# Changing a minibinder against a thioredoxin family protein

The target is a thioredoxin family protein from the Terrabacteria group: MKIVKISAIWCGGCLVMNKVWENIKRNYPSIEIISLDFDMDSEEVEKYNVGEILPVTIFYKNDNEVKRINGEVKEQVLIDVIEELK

The starting binder is: SRRAMVEKLLSSLRMKFRKNPVALDDPDLARQKIELDNFLVDILENKDDDEISDEEVRRAQAMQKEIMAKVREIVRANQ

Predicted starting complex, target first:
Amino acid sequence: MKIVKISAIWCGGCLVMNKVWENIKRNYPSIEIISLDFDMDSEEVEKYNVGEILPVTIFYKNDNEVKRINGEVKEQVLIDVIEELK
Amino acid sequence: SRRAMVEKLLSSLRMKFRKNPVALDDPDLARQKIELDNFLVDILENKDDDEISDEEVRRAQAMQKEIMAKVREIVRANQ
Repeated sequence: MKIVKISAIWCGGCLVMNKVWENIKRNYPSIEIISLDFDMDSEEVEKYNVGEILPVTIFYKNDNEVKRINGEVKEQVLIDVIEELK
Repeated sequence: SRRAMVEKLLSSLRMKFRKNPVALDDPDLARQKIELDNFLVDILENKDDDEISDEEVRRAQAMQKEIMAKVREIVRANQ
């Protein structure tokens, strides 16, 4: 399983999610989590067709996108998706 | 911290224009970049962390969002 998360330093919801991602990384150390900055990694971000609503969290299984979440969510939302896709 | 956020805004702003110098050919965007750069520098030179307001940080973030959107448009137009 791979997760791509896209954020920006001007994004308030992205900042709120920082603690959530610390917990996810601790509880799921085997999941590949790729963090991209919407402005500083713009060439790579272009490939994901991201709108202007941040943060964006994209879940991959076997190199296929299977779920996309736009905006701030509670930690349990991410955990529920991870457990479903395992 | 608010001061760490202001430092990050400044460094990200400067790096983005360093990597995309063509963006400075737009005179309105160049003026916006200078305005934000000066605003951030003034905060860092004259204020301690506890003197930096949430409103100042939100204003700087809003200005950076607008500037970055314009840089994205210019970079796409030059591809």

All structures and binding effects here come from computation, and none from measurement.

1. Would K65F, M68L and R76E make the binder better? Probably not; it looks far worse. In the starting binder's fourth helix, K65 rests against target W10, M68 lies on target D39, and R76 grazes target E46. The variant cannot be placed reliably on the target. Disturbed packing or repulsion between E76 and target E46 could be responsible, but the changes cannot be judged separately. None is kept.

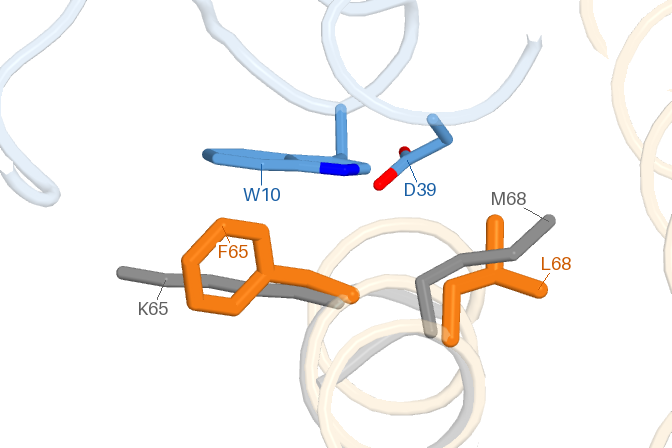
K65F and M68L are overlaid on the earlier design's pose near target W10 and D39, with old side chains gray, new ones orange and target residues blue. Throughout, dashed lines are the polar contacts of just the one model drawn; the text counts only contacts that most of the models share.

2. After E7R and K8A, how well does this binder bind? Probably less well than before. Both sit in the first helix, where position 7 has no lasting contact with the target as either residue. K8 lies against target I9, which alanine hardly reaches. Losing the lysine's long hydrocarbon stem may be the cost, even though binder Q64 gains contact with target W10. We stay with the starting design.

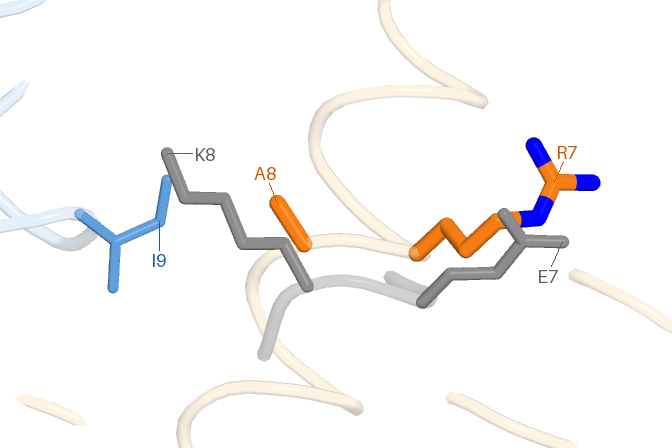
K8A and E7R are shown with target I9.

3. In short, what is the expected effect of M5V, L9F and Q64M? They are expected to diminish binding. In the first helix, the shorter V5 loses methionine's contact with target L15, while F9 meets target I9 as leucine does. In the fourth, M64 settles against target I9 and W10, which glutamine only brushes, but binder Q61 loses its hydrogen bond to the I9 backbone. The losses may outweigh the added packing, and all three changes are dropped.

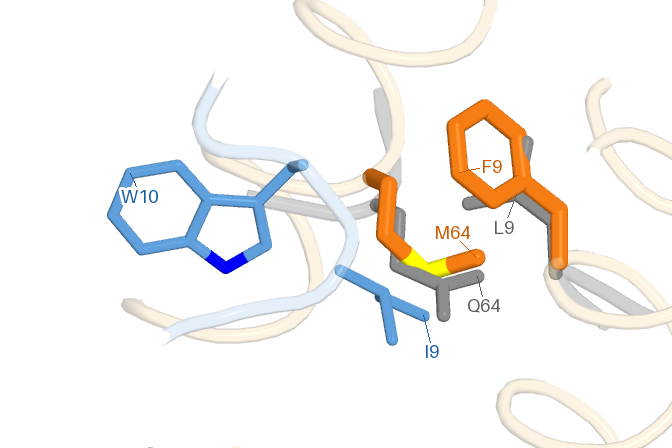
Q64M and L9F are shown with target I9 and W10.

4. How does Q61M change affinity for the target? It probably raises it. This fourth-helix position gives up its hydrogen bond to the backbone of target I9, keeps its contact with W10 and now reaches L15. A flexible, nonpolar methionine plausibly suits those hydrophobic side chains better than an amide does. Binder K16 also gains packing against target D39, and binder Q64 against W10. This becomes the best design so far.

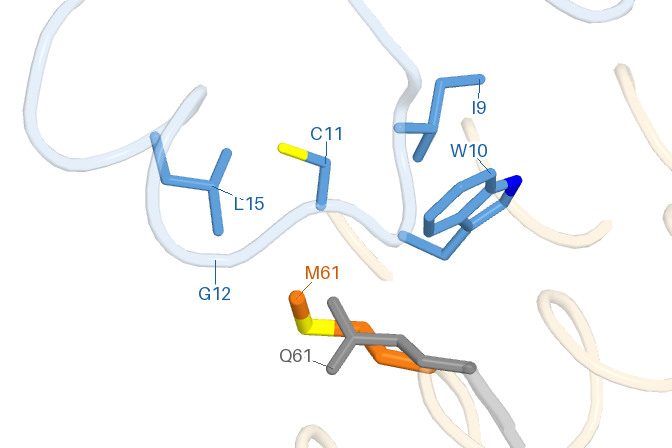
Q61M is shown with target I9, W10, C11, G12 and L15.

5. Would K8R and K16H improve the binder? Probably not; it looks much worse. Both lie in the first helix, position 8 near target I9. Before the change, K16 touches target D39 and M40 and hydrogen bonds to the D39 backbone and to S42. Histidine is shorter and mostly uncharged, so it may not replace those bonds. The variant has no dependable bound model, however, and K8R may share the blame. Neither is kept.

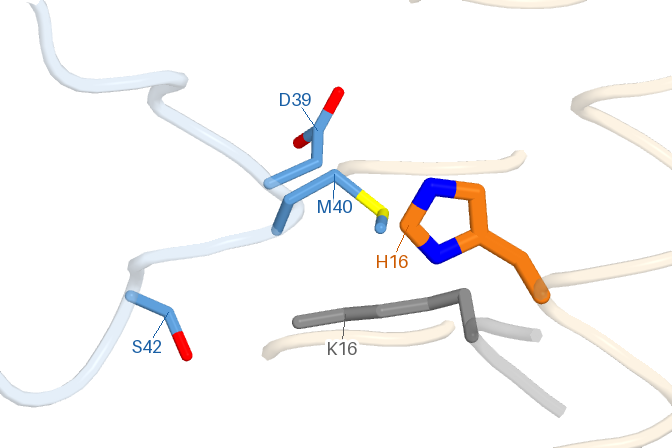
K16H is shown with target D39, M40 and S42.

6. With Q64L, E66D and E73A in the fourth helix, how well does the binder bind? Probably better than before. Leucine lies against target W10, as glutamine does, but offers the ring a wholly nonpolar surface. Positions 66 and 73 make no sustained contact before or after, so Q64L is the likeliest contributor, though it is not tested alone. Binder K16 loses its packing on target D39 and its bond to S42. All three changes are carried forward.

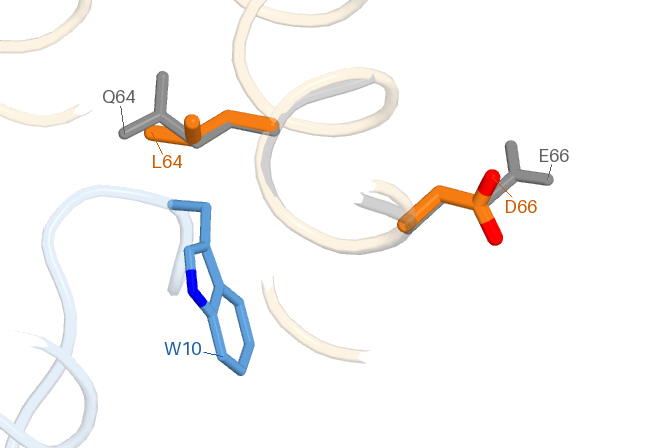
Q64L and E66D are shown with target W10.

7. What should we expect from S12A and N20E? They are expected to enhance binding. Position 12, in the first helix, only skims target I9 and M40 as either serine or alanine, and loop position 20 has no regular partner on the target either way. Their own contacts therefore do not explain the gain. Binder K19 acquires a hydrogen bond to the backbone of target M40, perhaps because alanine, which favors helices, helps position it. Both changes join the best design so far.

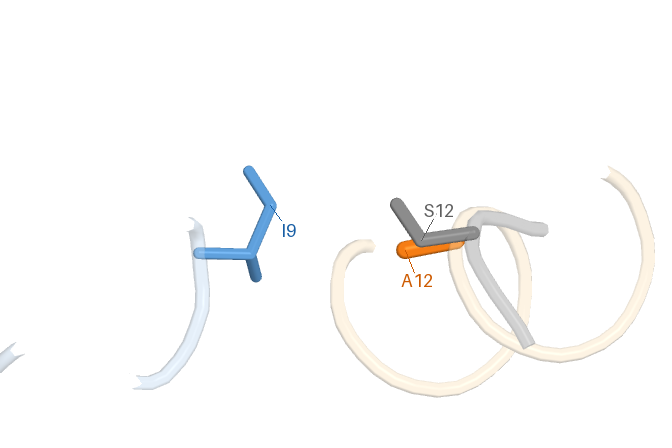
S12A is shown with target I9.

8. What does L9M do to affinity? It probably leaves it about unchanged. In the first helix, leucine sits against target I9, whereas methionine makes only glancing contact. Binder K8 and L64 move onto I9, while K19 loses its bond to the target M40 backbone. These gains and losses may cancel, and L9 stays.

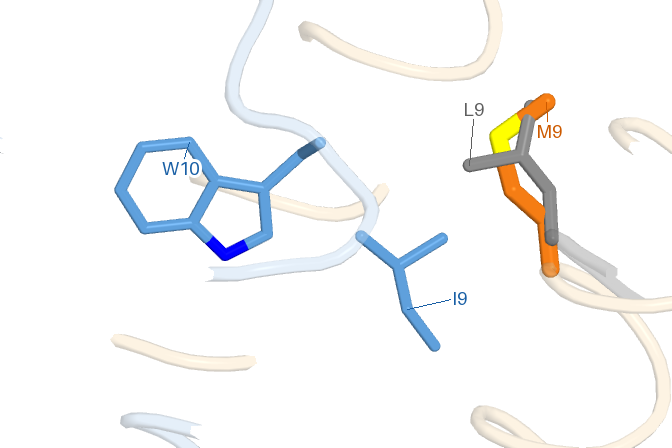
L9M is shown with target I9 and W10.

9. Would L64E make a better binder? Probably not; it looks far worse. Glutamate still lies against target W10, and there are even added contacts, from binder L9 to W10 and from binder K16 to target D39. The contacts alone thus miss the problem. The likely cost is replacing a hydrophobic partner for the tryptophan with a carboxylate that prefers water. L64 is retained.

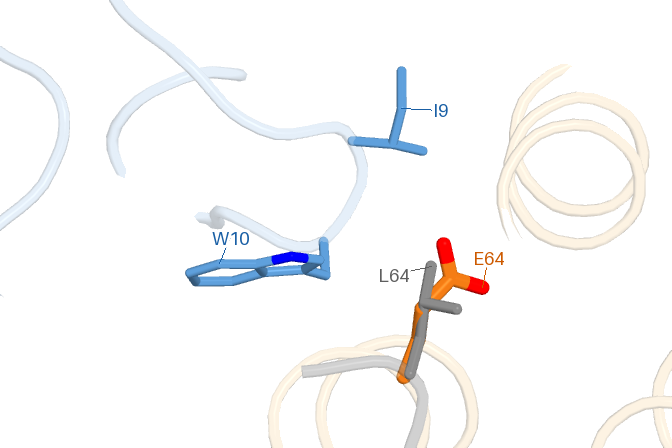
L64E is shown with target I9 and W10.

10. After K16R and K65F, how well does the binder hold its target? Probably much less well than before. K16 bonds to the backbone of target D39 and leans on M40, while K65 lines W10. No trustworthy placement emerges for the variant. Arginine's broad tip may fit the backbone site poorly, or a rigid phenyl ring may crowd W10. K65F also appears in design 1, but neither design isolates it. Both lysines stay.

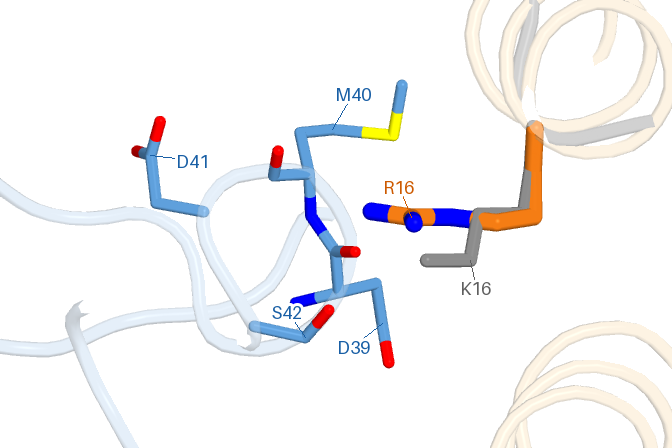
K16R is overlaid on the earlier design's pose with target D39, M40, D41 and S42.

11. Briefly, what is the expected effect of M15Q? It is expected to have essentially no effect on binding. This first-helix position rests on target M40 with either side chain. Glutamine is similar in length to methionine, which suggests that reach matters more here than a fully nonpolar surface. M15 is kept.

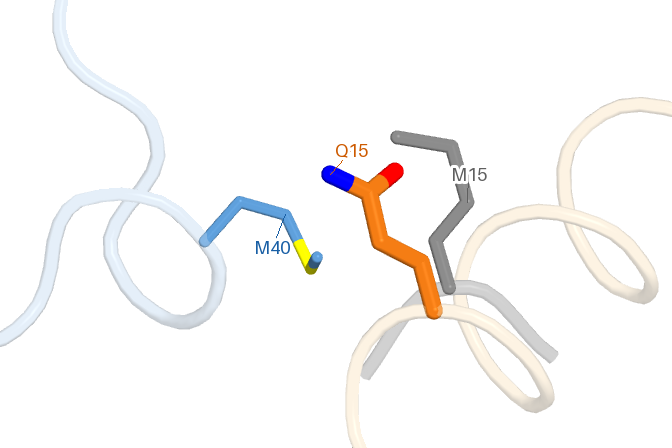
M15Q is shown with target M40.

12. How do E55D and R59E change affinity? They probably leave it much the same. Neither fourth-helix position engages the target consistently, before or after. That may be why shortening one side chain and reversing the other's charge matters so little. The pair is not adopted.

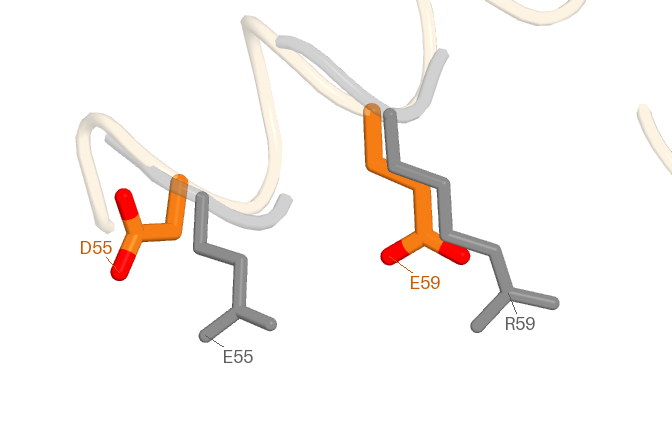
E55D and R59E are shown, with no target residue close enough to draw.

13. Would E7R, K8A and D25E make the binder better? Probably not; it looks unchanged. Position 7 and second-helix position 25 form no stable target contact in either form, and position 8 only brushes target I9 as lysine or alanine. Recall design 2, where E7R and K8A replace a K8 that sits more firmly on I9. Here there may simply be less to lose. The best design so far stands.

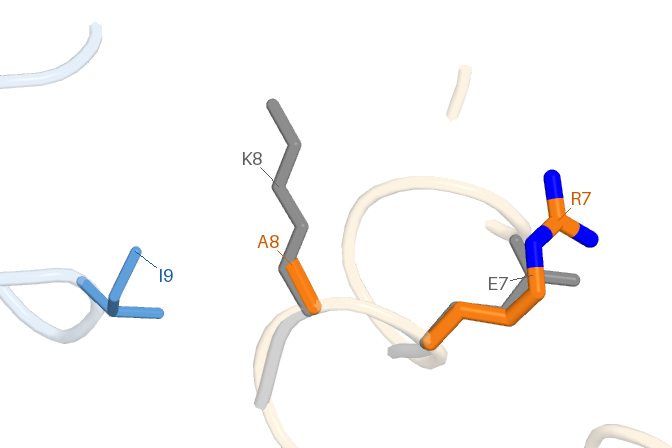
K8A and E7R are shown with target I9.

14. After M15Q and E35D, how well does this binder bind? Probably about as well as before. Glutamine again preserves the contact with target M40, and neither acid at position 35, in the third helix, holds on to the target. This agrees with design 11, and neither change is taken up.

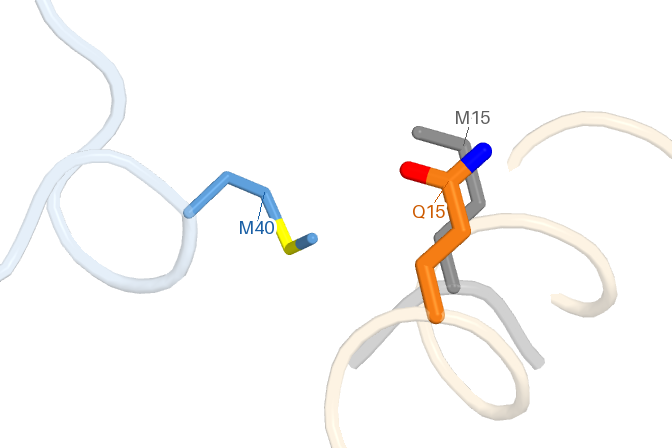
M15Q is shown beside target M40.

15. What effect should E51Q and M63R have on binding? They are expected to have little or none. Position 51 is in a loop and position 63 is in the fourth helix, and both lack persistent target contacts before and after. Although 63 neighbors L64, it seems to tolerate charge, plausibly because adjacent residues in a helix point in different directions. These changes are left behind.

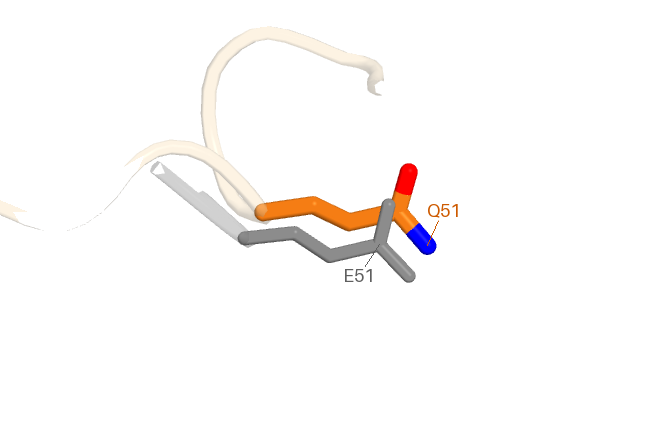
E51Q is shown, with no target residue near enough to draw.

16. How do L9Y, K16R and R72V change affinity? They probably lower it sharply. Beforehand, L9 touches target I9, K16 bonds to the D39 backbone and touches M40, and fourth-helix R72 lies on target F38 while forming a salt bridge with D39. The variant's bound position is too uncertain to read. Valine cannot form that salt bridge, tyrosine adds bulk, and K16R recurs from design 10, so any of them could contribute. All are dropped.

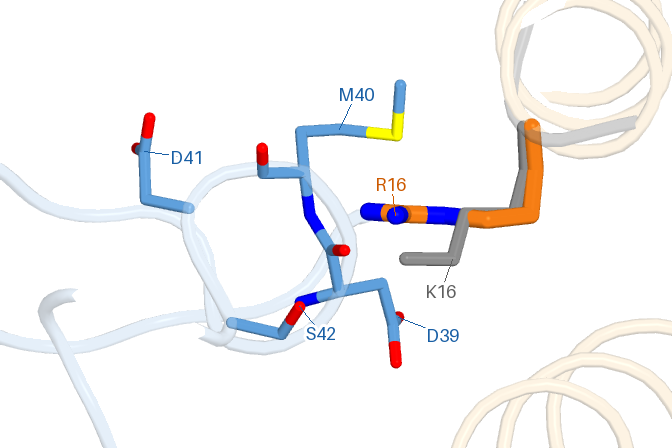
K16R is laid onto the earlier design's pose beside target D39, M40, D41 and S42.

The best design overall is design 7, which carries S12A, N20E, Q61M, Q64L, E66D and E73A and is predicted to bind far better than the start, with a confidently modelled interface. Its sequence is: SRRAMVEKLLSALRMKFRKEPVALDDPDLARQKIELDNFLVDILENKDDDEISDEEVRRAMAMLKDIMAKVRAIVRANQ

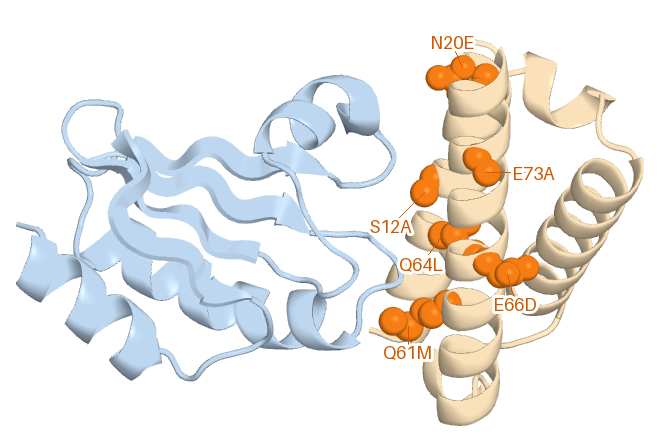
The final complex is shown with the target pale blue, the binder pale orange and side chains that differ from the start as orange spheres.

So what does this target want from a binder? Around target I9, W10 and L15, the predictions favor nonpolar side chains: binder M61 and L64, supported by M5, L9 and the stem of K65. Around target F38, D39 and M40, they favor keeping K16 and K19 as hydrogen bond donors to the backbone, R72 for its salt bridge and packing, and M68 against D39, with either methionine or glutamine at binder position 15.

The clearest thing to avoid is glutamate at binder position 64, beside target W10. The predictions also disfavor combinations that replace K16, K65, M68 or R72, or shorten M5, although none of these changes is tested alone. Changes confined to positions away from the interface make little predicted difference.